This notebook follows a nanobody, 122 residues long, designed against the phage-derived Gp49-like protein (DUF891) from Eubacteriales; the target sequence used may be a single domain of it. Every structure and every change in affinity below is a computed prediction, and nothing here has been measured.

Target sequence: MLLKQIYTYCNESGVSQVLEFLKHSDDKIKKKFKYQLNILVAENRILCEPHVKHFIIERYRMFYEFRIKISKKIVRIIFCERDDNIVLLHAFYKHDKRDTEKALECALKIYEHLENDSLLPFQYLCEVMLK

Starting nanobody: EVQLQASGGGFVQPGGSLRLSCAASGSTFSSNVMGWFRQAPGKEREFVSAIFLRRSSSSYYADSVKGRFTISRDNSKNTVYLQMNSLRAEDTATYYCAPLEVKARDLPYDYWGQGTQVTVSS

Backbone model:
Amino acid sequence: MLLKQIYTYCNESGVSQVLEFLKHSDDKIKKKFKYQLNILVAENRILCEPHVKHFIIERYRMFYEFRIKISKKIVRIIFCERDDNIVLLHAFYKHDKRDTEKALECALKIYEHLENDSLLPFQYLCEVMLK
Amino acid sequence: EVQLQASGGGFVQPGGSLRLSCAASGSTFSSNVMGWFRQAPGKEREFVSAIFLRRSSSSYYADSVKGRFTISRDNSKNTVYLQMNSLRAEDTATYYCAPLEVKARDLPYDYWGQGTQVTVSS
Repeated sequence: MLLKQIYTYCNESGVSQVLEFLKHSDDKIKKKFKYQLNILVAENRILCEPHVKHFIIERYRMFYEFRIKISKKIVRIIFCERDDNIVLLHAFYKHDKRDTEKALECALKIYEHLENDSLLPFQYLCEVMLK
Repeated sequence: EVQLQASGGGFVQPGGSLRLSCAASGSTFSSNVMGWFRQAPGKEREFVSAIFLRRSSSSYYADSVKGRFTISRDNSKNTVYLQMNSLRAEDTATYYCAPLEVKARDLPYDYWGQGTQVTVSS
């Protein structure tokens, strides 16, 4: 059985939008995301509702989203699988369905041109950089 | 296949500087991201810094070393460097380099190599 690794997408400048989003988010959001990520790693599988949603519409069936709610703030982090590993693609605050559709289109553009040299191992960096 | 050699450690007073080197033997680095890690006696191995090898010179640092350490690369020599300035006693550790895309924290001793000792003491 292969253990899942977690990566985050970095643009051509080497910047991970997900890391930057989380670094600037509230401490409670960071803690809740780390908690959900640690469960995923410990169980070595993609979680189900209510923590993770798998999109069922054909255009977006490759995508999942981590679901985090703290007070009135709703955070979503879109990810996919690649070679049985997790790749974090895009993070956003959700206010309505249009936010989700915009994020999914952004994730799709990344996904269509995703290359191994654009992936930053996230698991180590999450523990260190999101203290 | 690729063997990594960390070097440049030594004994230094607080506030001093050292430059570590990590050279890959054989072919080019097999990973897109190389990292520096360290392990003090009785502690778990921890992340220090990372750099992309095939993209812009994007680099990442643990909060404890940010502003004091600088990671760099010379791809023509298959070498990654860690410039360590303003060293403190808590920086004392064995320093290792490894590809970040592998499960570095759980890899066998042979994969990490011997590392290079950095000792900071007054």

Both chains are numbered sequentially. The starting design is the first "current lead", the design that each mutant is built from and compared with.

It sits across three kinds of target surface. The first is a largely nonpolar patch: L119, L120 and P121 on a strand, then Y124, L125, V128 and M129 on a helix. Binder framework residues F37 and F47 rest on the helix, Y60 reaches L120 and M129, and V33 in CDR1 meets L120. In CDR3, L100 lies against P121, and E101 against Y7 and P121. The second is the target loop from C10 to G14. F52 in CDR2 contacts C10, G14 and L120, while the side chains of R55, S58 and Y60 hydrogen-bond to the loop's backbone. The third is a polar edge around N116 and D117, where N32 and R55 of the binder make hydrogen bonds to backbone. One awkward spot is binder K66, which lies close to target K23, a like charge.

## Mutant 1: A104→M

The substitution is in CDR3, where A104 makes only slight contact with target Y124. A long, flexible, nonpolar side chain replaces a very small one.

Predicted affinity stays about level, and the starting design remains the current lead.

M104 now grazes target Q5 instead of Y124, and K66 no longer sits close to K23. One faint contact has been exchanged for another, which probably explains why so little changes.

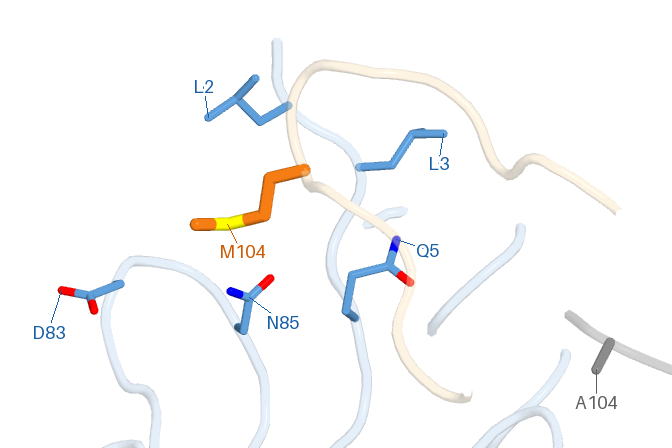
A104→M in close-up, with the old side chain in gray, the new one in orange and target residues, including L3 and Q5, in blue. Only one of the repeated predictions is pictured each time, with dashes for its possible hydrogen bonds; the discussion ignores those that don't recur across predictions.

## Mutant 2: S57→N, S58→G, V102→P

Two substitutions fall in CDR2 and one in CDR3. S57 has no steady contact with the target. S58 hydrogen-bonds through its side chain to the backbone of S13 and lies against G14. V102 has no steady contact either.

Predicted affinity rises by a large margin, and this mutant becomes the current lead.

N57 now rests on target S13, while G58 only brushes G14. P102 contacts Q5 and P121, and its backbone pairs with that of Y124. Elsewhere, F47 gains contact with Y124, including a hydrogen bond from its own backbone, and F52 reaches S118. Proline's nonpolar ring probably suits P121, but the three substitutions arrive together and their shares can't be separated.

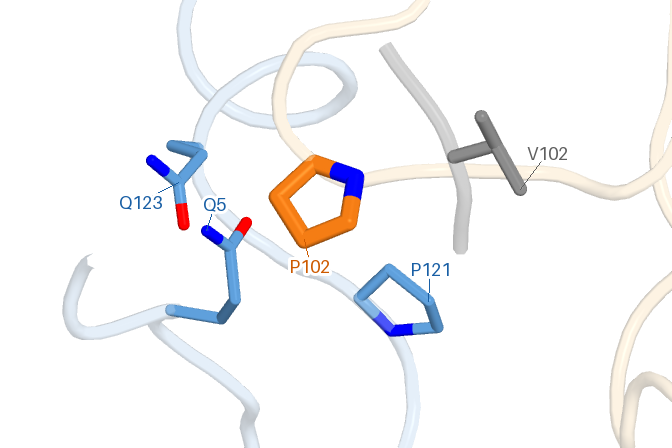
V102→P in close-up, beside target residues Q5, P121 and Q123.

## Mutant 3: N32→L, N57→R, G58→S, L100→D

This set spans all three CDRs. In the current lead, the N32 side chain hydrogen-bonds to the backbone of N116, N57 rests on S13, G58 lightly touches G14, and L100 lies against P121 and L125.

Predicted affinity falls steeply, so the current lead is kept.

The model finds no reliable placement for this mutant, so there are no new contacts to read. A plausible contributor is D100, which would put a negative charge where leucine met nonpolar P121 and L125. The other three substitutions may matter as much.

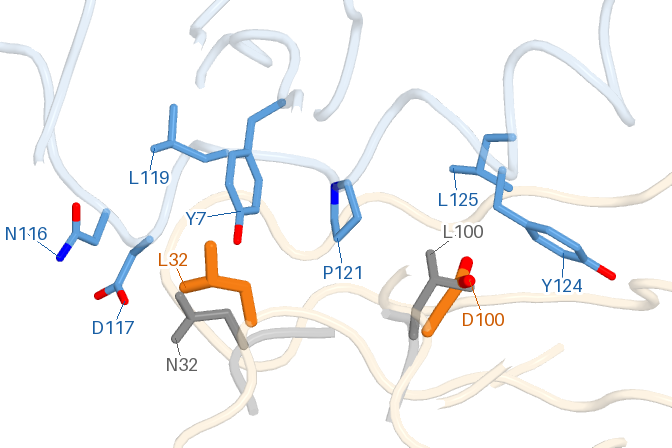
N32→L and L100→D in close-up, with target residues including N116, D117, P121 and L125.

## Mutant 4: F52→Y, N57→Q, L100→I, P102→D

F52 touches C10, S118, L119 and L120 of the target. N57 rests on S13, and L100 on P121 and L125. P102 contacts Q5 and P121 and pairs backbone to backbone with Y124.

The prediction is much worse: affinity falls far below the current lead, which stays in place.

Again the modelled complex is too uncertain to yield contacts. D102 would bring a charge to the place where proline met P121, which may hurt, but nothing here isolates it from the milder-looking changes at 52, 57 and 100.

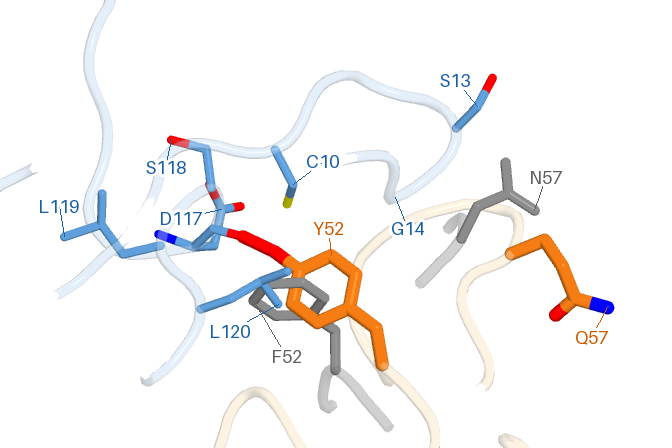
F52→Y and N57→Q in close-up, near target residues C10, S13, S118 and L120.

## Mutant 5: S56→P, K103→N, A104→M, P108→R

S56, in CDR2, has no steady target contact, and neither does P108 in CDR3. K103 makes slight contact with L3, Q5, V41 and Q123. A104 now lies against Y124, unlike in the starting design.

Predicted affinity rises, and these four substitutions are carried forward in the new current lead.

M104 keeps the contact with Y124, N103 still grazes Q5 and Q123, and P56 and R108 touch nothing steadily. L100 gains Y124 and P102 gains Y7, while binder R105 gives up its contact with Y124 and its salt bridge with E127. Methionine offers more nonpolar surface to Y124 than alanine does, which may help, though the group can't be divided.

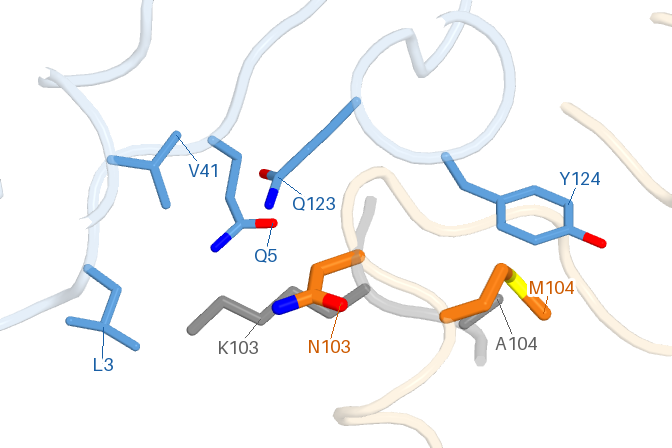
K103→N and A104→M in close-up, with target residues including Q5, Q123 and Y124.

## Mutant 6: V33→I, F52→L, G58→V

V33 in CDR1 lies against L120 and P121. F52 covers C10, S118, L119 and L120, and G58 only brushes G14.

This time predicted affinity falls a long way, and the current lead stands.

I33 keeps P121 but not L120. L52 touches only G14, a spot that V58 now contacts as well. N32 switches its hydrogen bond from the backbone of N116 to that of D117, R55 gains E12 and G14, and F47 loses both L125 and its backbone bond to Y124. Leucine is smaller than phenylalanine and lacks its ring, so the lost coverage at 52 is a likely part of the cost.

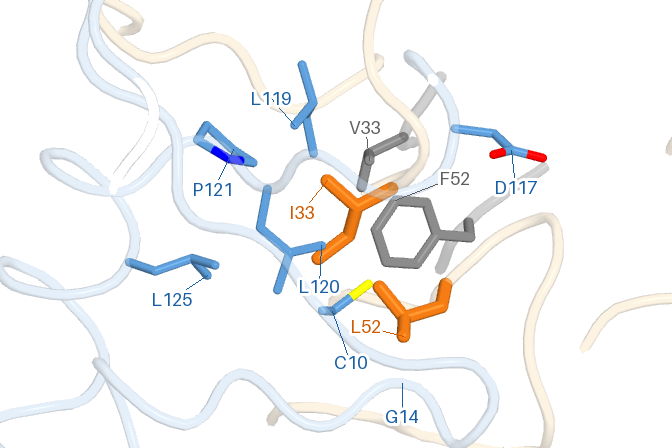
V33→I and F52→L in close-up, with target residues including C10, G14, L120 and P121.

## Mutant 7: N32→F, R55→S, E101→Q, P102→V

N32 hydrogen-bonds to the backbone of N116. R55 does the same to C10 and N11 and also lies against D117 and S118. E101 barely reaches P121 and Y124. P102 contacts Q5, Y7 and P121 and pairs with the backbone of Y124.

Predicted affinity drops sharply, and the current lead is unchanged.

The binder settles in a different pose. F32 grazes D117, S55 grazes V15, Q101 rests on D117, and V102 only skims N116 and L119. Phenylalanine can't replace the polar amide of N32, a plausible loss, but the altered pose blurs any single cause.

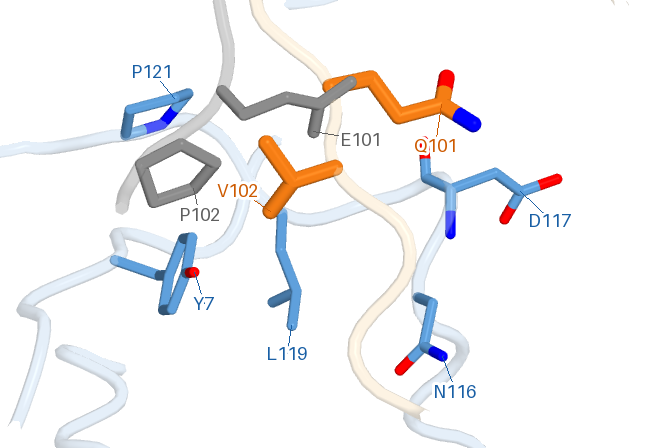
E101→Q and P102→V in close-up, with target residues including Y7, D117, L119 and P121.

## Mutant 8: F52→L, E101→I, P102→G

F52 contacts C10, S118, L119 and L120. E101 has only slight contact with P121 and Y124, and P102 spans Q5, Y7 and P121 with its backbone paired to Y124.

The outcome is a large fall in predicted affinity; the current lead holds.

L52 keeps L120 and touches G14 but loses the rest. I101 stays marginal, and G102 retains only a hydrogen bond from its backbone to Q5. R54 gains a salt bridge with D117, yet V33 loses L120 and F47 loses L125. Glycine has no side chain to replace proline's nonpolar contacts, which probably contributes.

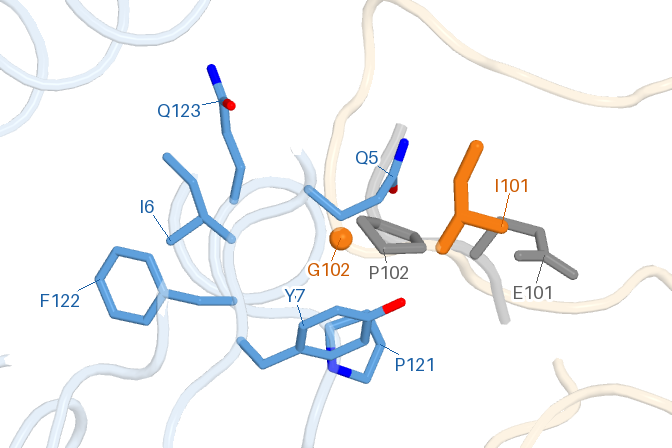
E101→I and P102→G in close-up, with target residues including Q5, Y7 and P121.

## Mutant 9: F52→V, L100→Q, E101→D

F52 covers C10, S118, L119 and L120. L100 sits among P121, Y124 and L125, with E101 lightly touching the first two.

Predicted affinity falls greatly, and the current lead remains.

No trustworthy pose emerges, so the new contacts are unknown. Q100 would set a polar group against a mostly nonpolar surface, and V52 is smaller than phenylalanine; either could plausibly weaken the fit.

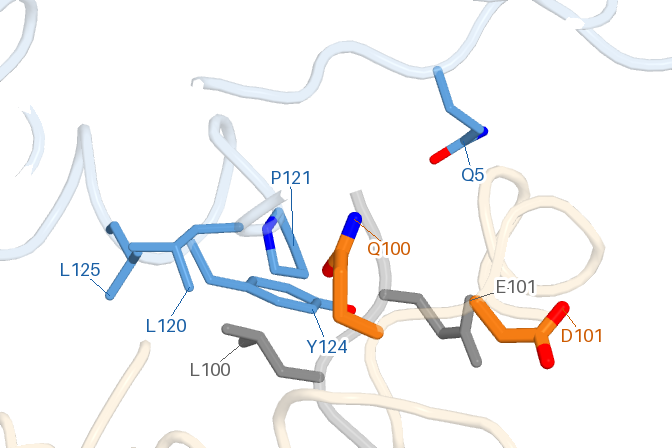
L100→Q and E101→D in close-up, with target residues including P121, Y124 and L125.

## Mutant 10: L100→Y

This is a single substitution in CDR3. L100 lies against P121, Y124 and L125.

Predicted affinity falls far below that of the current lead, which is retained.

Y100 keeps all three contacts, adds L120, and hydrogen-bonds to the backbone of P121. Its neighbors lose ground, however: V33 leaves P121, M104 leaves Y124, and P102 loses its backbone pairing with Y124. Tyrosine is larger than leucine and may fit only by disturbing them.

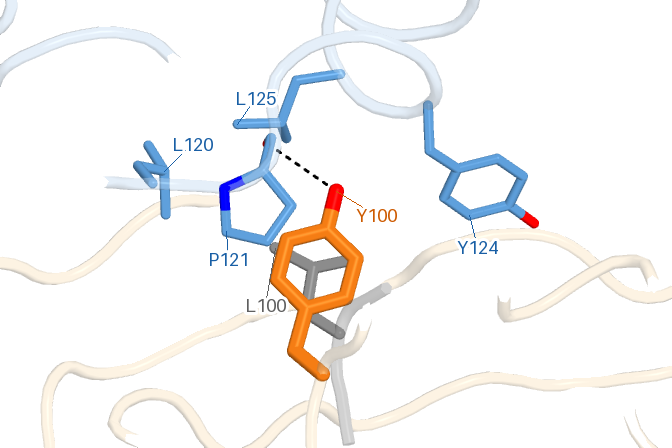
L100→Y in close-up, with target residues L120, P121, Y124 and L125.

## Mutant 11: N57→Y

Another single substitution, now in CDR2. The N57 side chain hydrogen-bonds to the backbone of E12 and rests on S13.

Affinity is predicted to fall heavily, and the current lead stays.

Y57 has no steady contact with the target. N32 moves its hydrogen bond from N116 to D117, R55 loses its bond to C10, and F47 loses its backbone bond to Y124, though it gains M129. P56 also picks up E12. The likely problem is size, since tyrosine is much bulkier than asparagine.

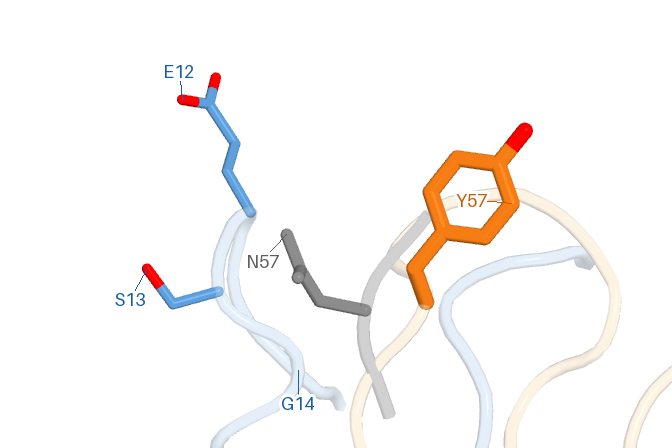
N57→Y in close-up, with target residues E12, S13 and G14.

## Mutant 12: N32→S, R55→Y, P102→V

N32 hydrogen-bonds to the backbone of N116, and R55 to that of C10 and N11 while also touching D117 and S118. P102 contacts Q5, Y7 and P121 and pairs with the backbone of Y124.

Predicted affinity falls by a wide margin, leaving the current lead as it was.

The modelled placement is unreliable, so there are no contacts to explain the result. S32 is polar but shorter than asparagine, which may cost it the reach to N116; the other two changes are equally open to suspicion.

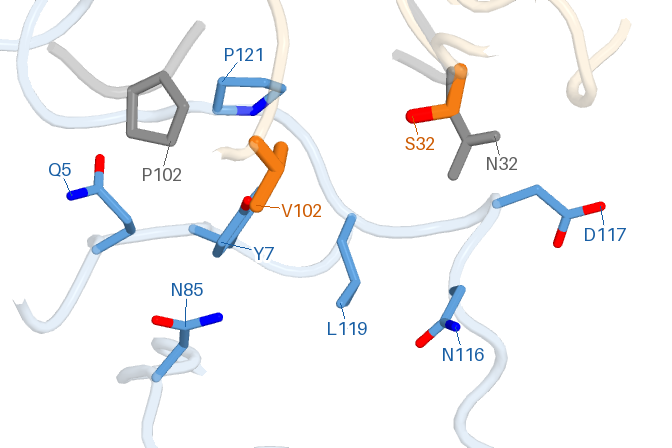
N32→S and P102→V in close-up, with target residues including Q5, N116, D117 and P121.

## Mutant 13: P56→S, E101→M, P102→V, N103→K

P56 has no steady contact, E101 touches P121 and Y124 faintly, and N103 does the same with Q5 and Q123. P102 makes its contacts with Q5, Y7 and P121 and its backbone pairing with Y124. The substitutions at 56, 102 and 103 restore residues of the starting design.

Predicted affinity falls sharply, and the current lead is kept.

The pose shifts. V102, K103 and S56 have no steady target contact, and M101 only skims L119 and L120. F52 loses S118, and L100 loses Y124. Losing proline's nonpolar contacts probably matters, but the four changes can't be told apart.

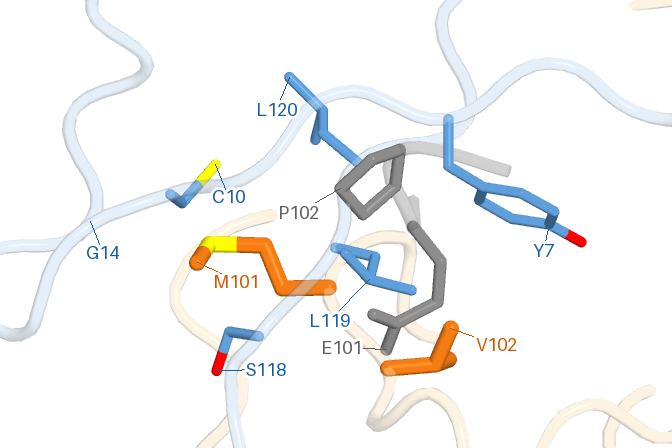
E101→M and P102→V in close-up, with target residues including Y7, L119 and L120.

## Mutant 14: R55→G

This single substitution in CDR2 removes a whole side chain. R55 hydrogen-bonds to the backbone of C10 and N11 and lies against D117 and S118.

Predicted affinity rises, and the mutant becomes the current lead.

G55 has no steady target contact. Around it, R54 forms a salt bridge with D117, N32 moves its hydrogen bond from N116 to the backbone of D117, and P56 reaches S118. N57 loses its side-chain bond to E12 and its contact with S13. R54 may now supply the positive charge facing D117, but the contacts alone don't fully explain a gain after such losses.

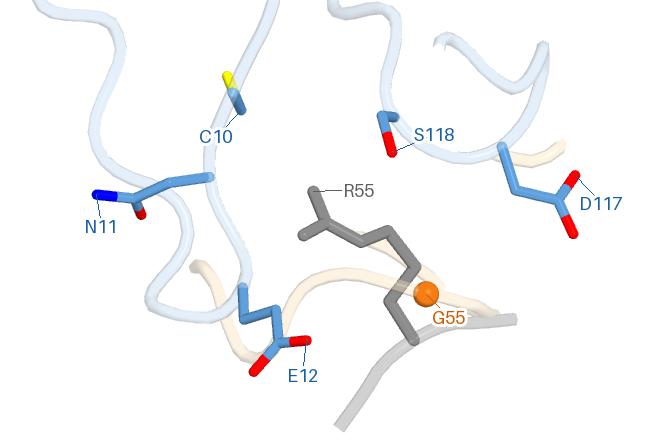
R55→G in close-up, with target residues C10, N11, E12, D117 and S118.

## Mutant 15: R54→N, P56→Y, G58→Q, L100→Y

R54 holds the salt bridge with D117, P56 lies against S118, and G58 brushes S13 and G14. L100 contacts P121, Y124 and L125.

Predicted affinity falls a long way, and the current lead is not replaced.

The model gives no dependable pose. N54 has no charge with which to keep the salt bridge, a plausible loss, and Y100 returns a residue already predicted to be costly on its own. The share of each remains unknown.

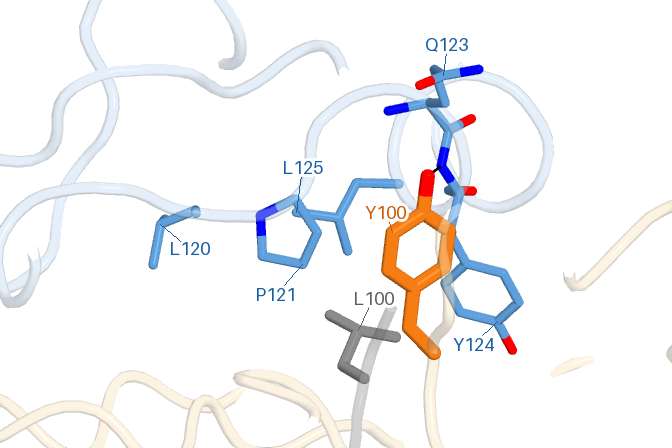
L100→Y in close-up, with target residues including L120, P121, Y124 and L125.

## The final design

The best design overall is mutant 14, with a predicted affinity far above that of the starting nanobody.

Final nanobody: EVQLQASGGGFVQPGGSLRLSCAASGSTFSSNVMGWFRQAPGKEREFVSAIFLRGPNGSYYADSVKGRFTISRDNSKNTVYLQMNSLRAEDTATYYCAPLEPNMRDLRYDYWGQGTQVTVSS

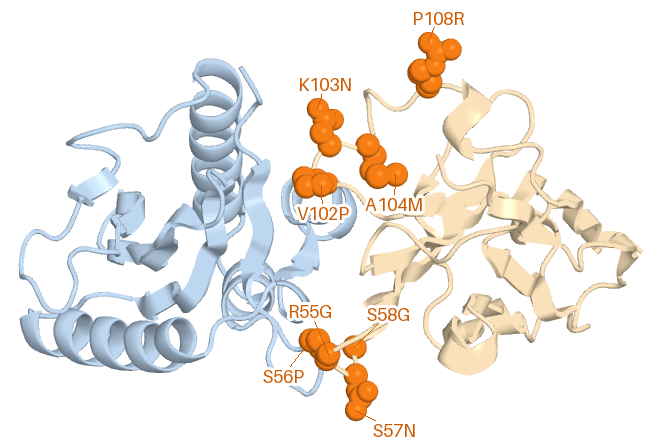
The whole final complex, with the target in pale blue, the binder in pale orange and the side chains that differ from the start as orange spheres.

## What this target wants from a binder

The predictions favor a nonpolar core over L119, L120, P121, Y124 and L125. At 100, leucine is the residue to keep: tyrosine alone is costly, and aspartate, isoleucine and glutamine all appear in mutants that fall. Phenylalanine is favored at 52, since tyrosine, leucine and valine fare badly there, though always in company. Proline at 102 belongs to a large gain, and every mutant that replaces it with valine, glycine or aspartate falls, again alongside other changes. V33, F37, F47 and Y60 complete this surface; the last three are never varied, so their importance is inferred from contacts alone.

Along the loop from C10 to G14, small residues look best. Asparagine suits 57, where tyrosine alone is harmful and arginine and glutamine appear only in falling mutants. Glycine at 58 is likewise favored over serine, valine or glutamine, with less certainty because those changes are never isolated.

Near D117, the predictions favor asparagine at 32 and arginine at 54. At 55, glycine beats arginine in a clean comparison, so more contacts at one position need not mean stronger predicted binding. Serine and tyrosine at 55 are tested only in groups and remain unresolved.

The main things to avoid are charged or polar side chains against the nonpolar patch, bulk beside the loop, and any substitution that gains its own contacts by displacing its neighbors.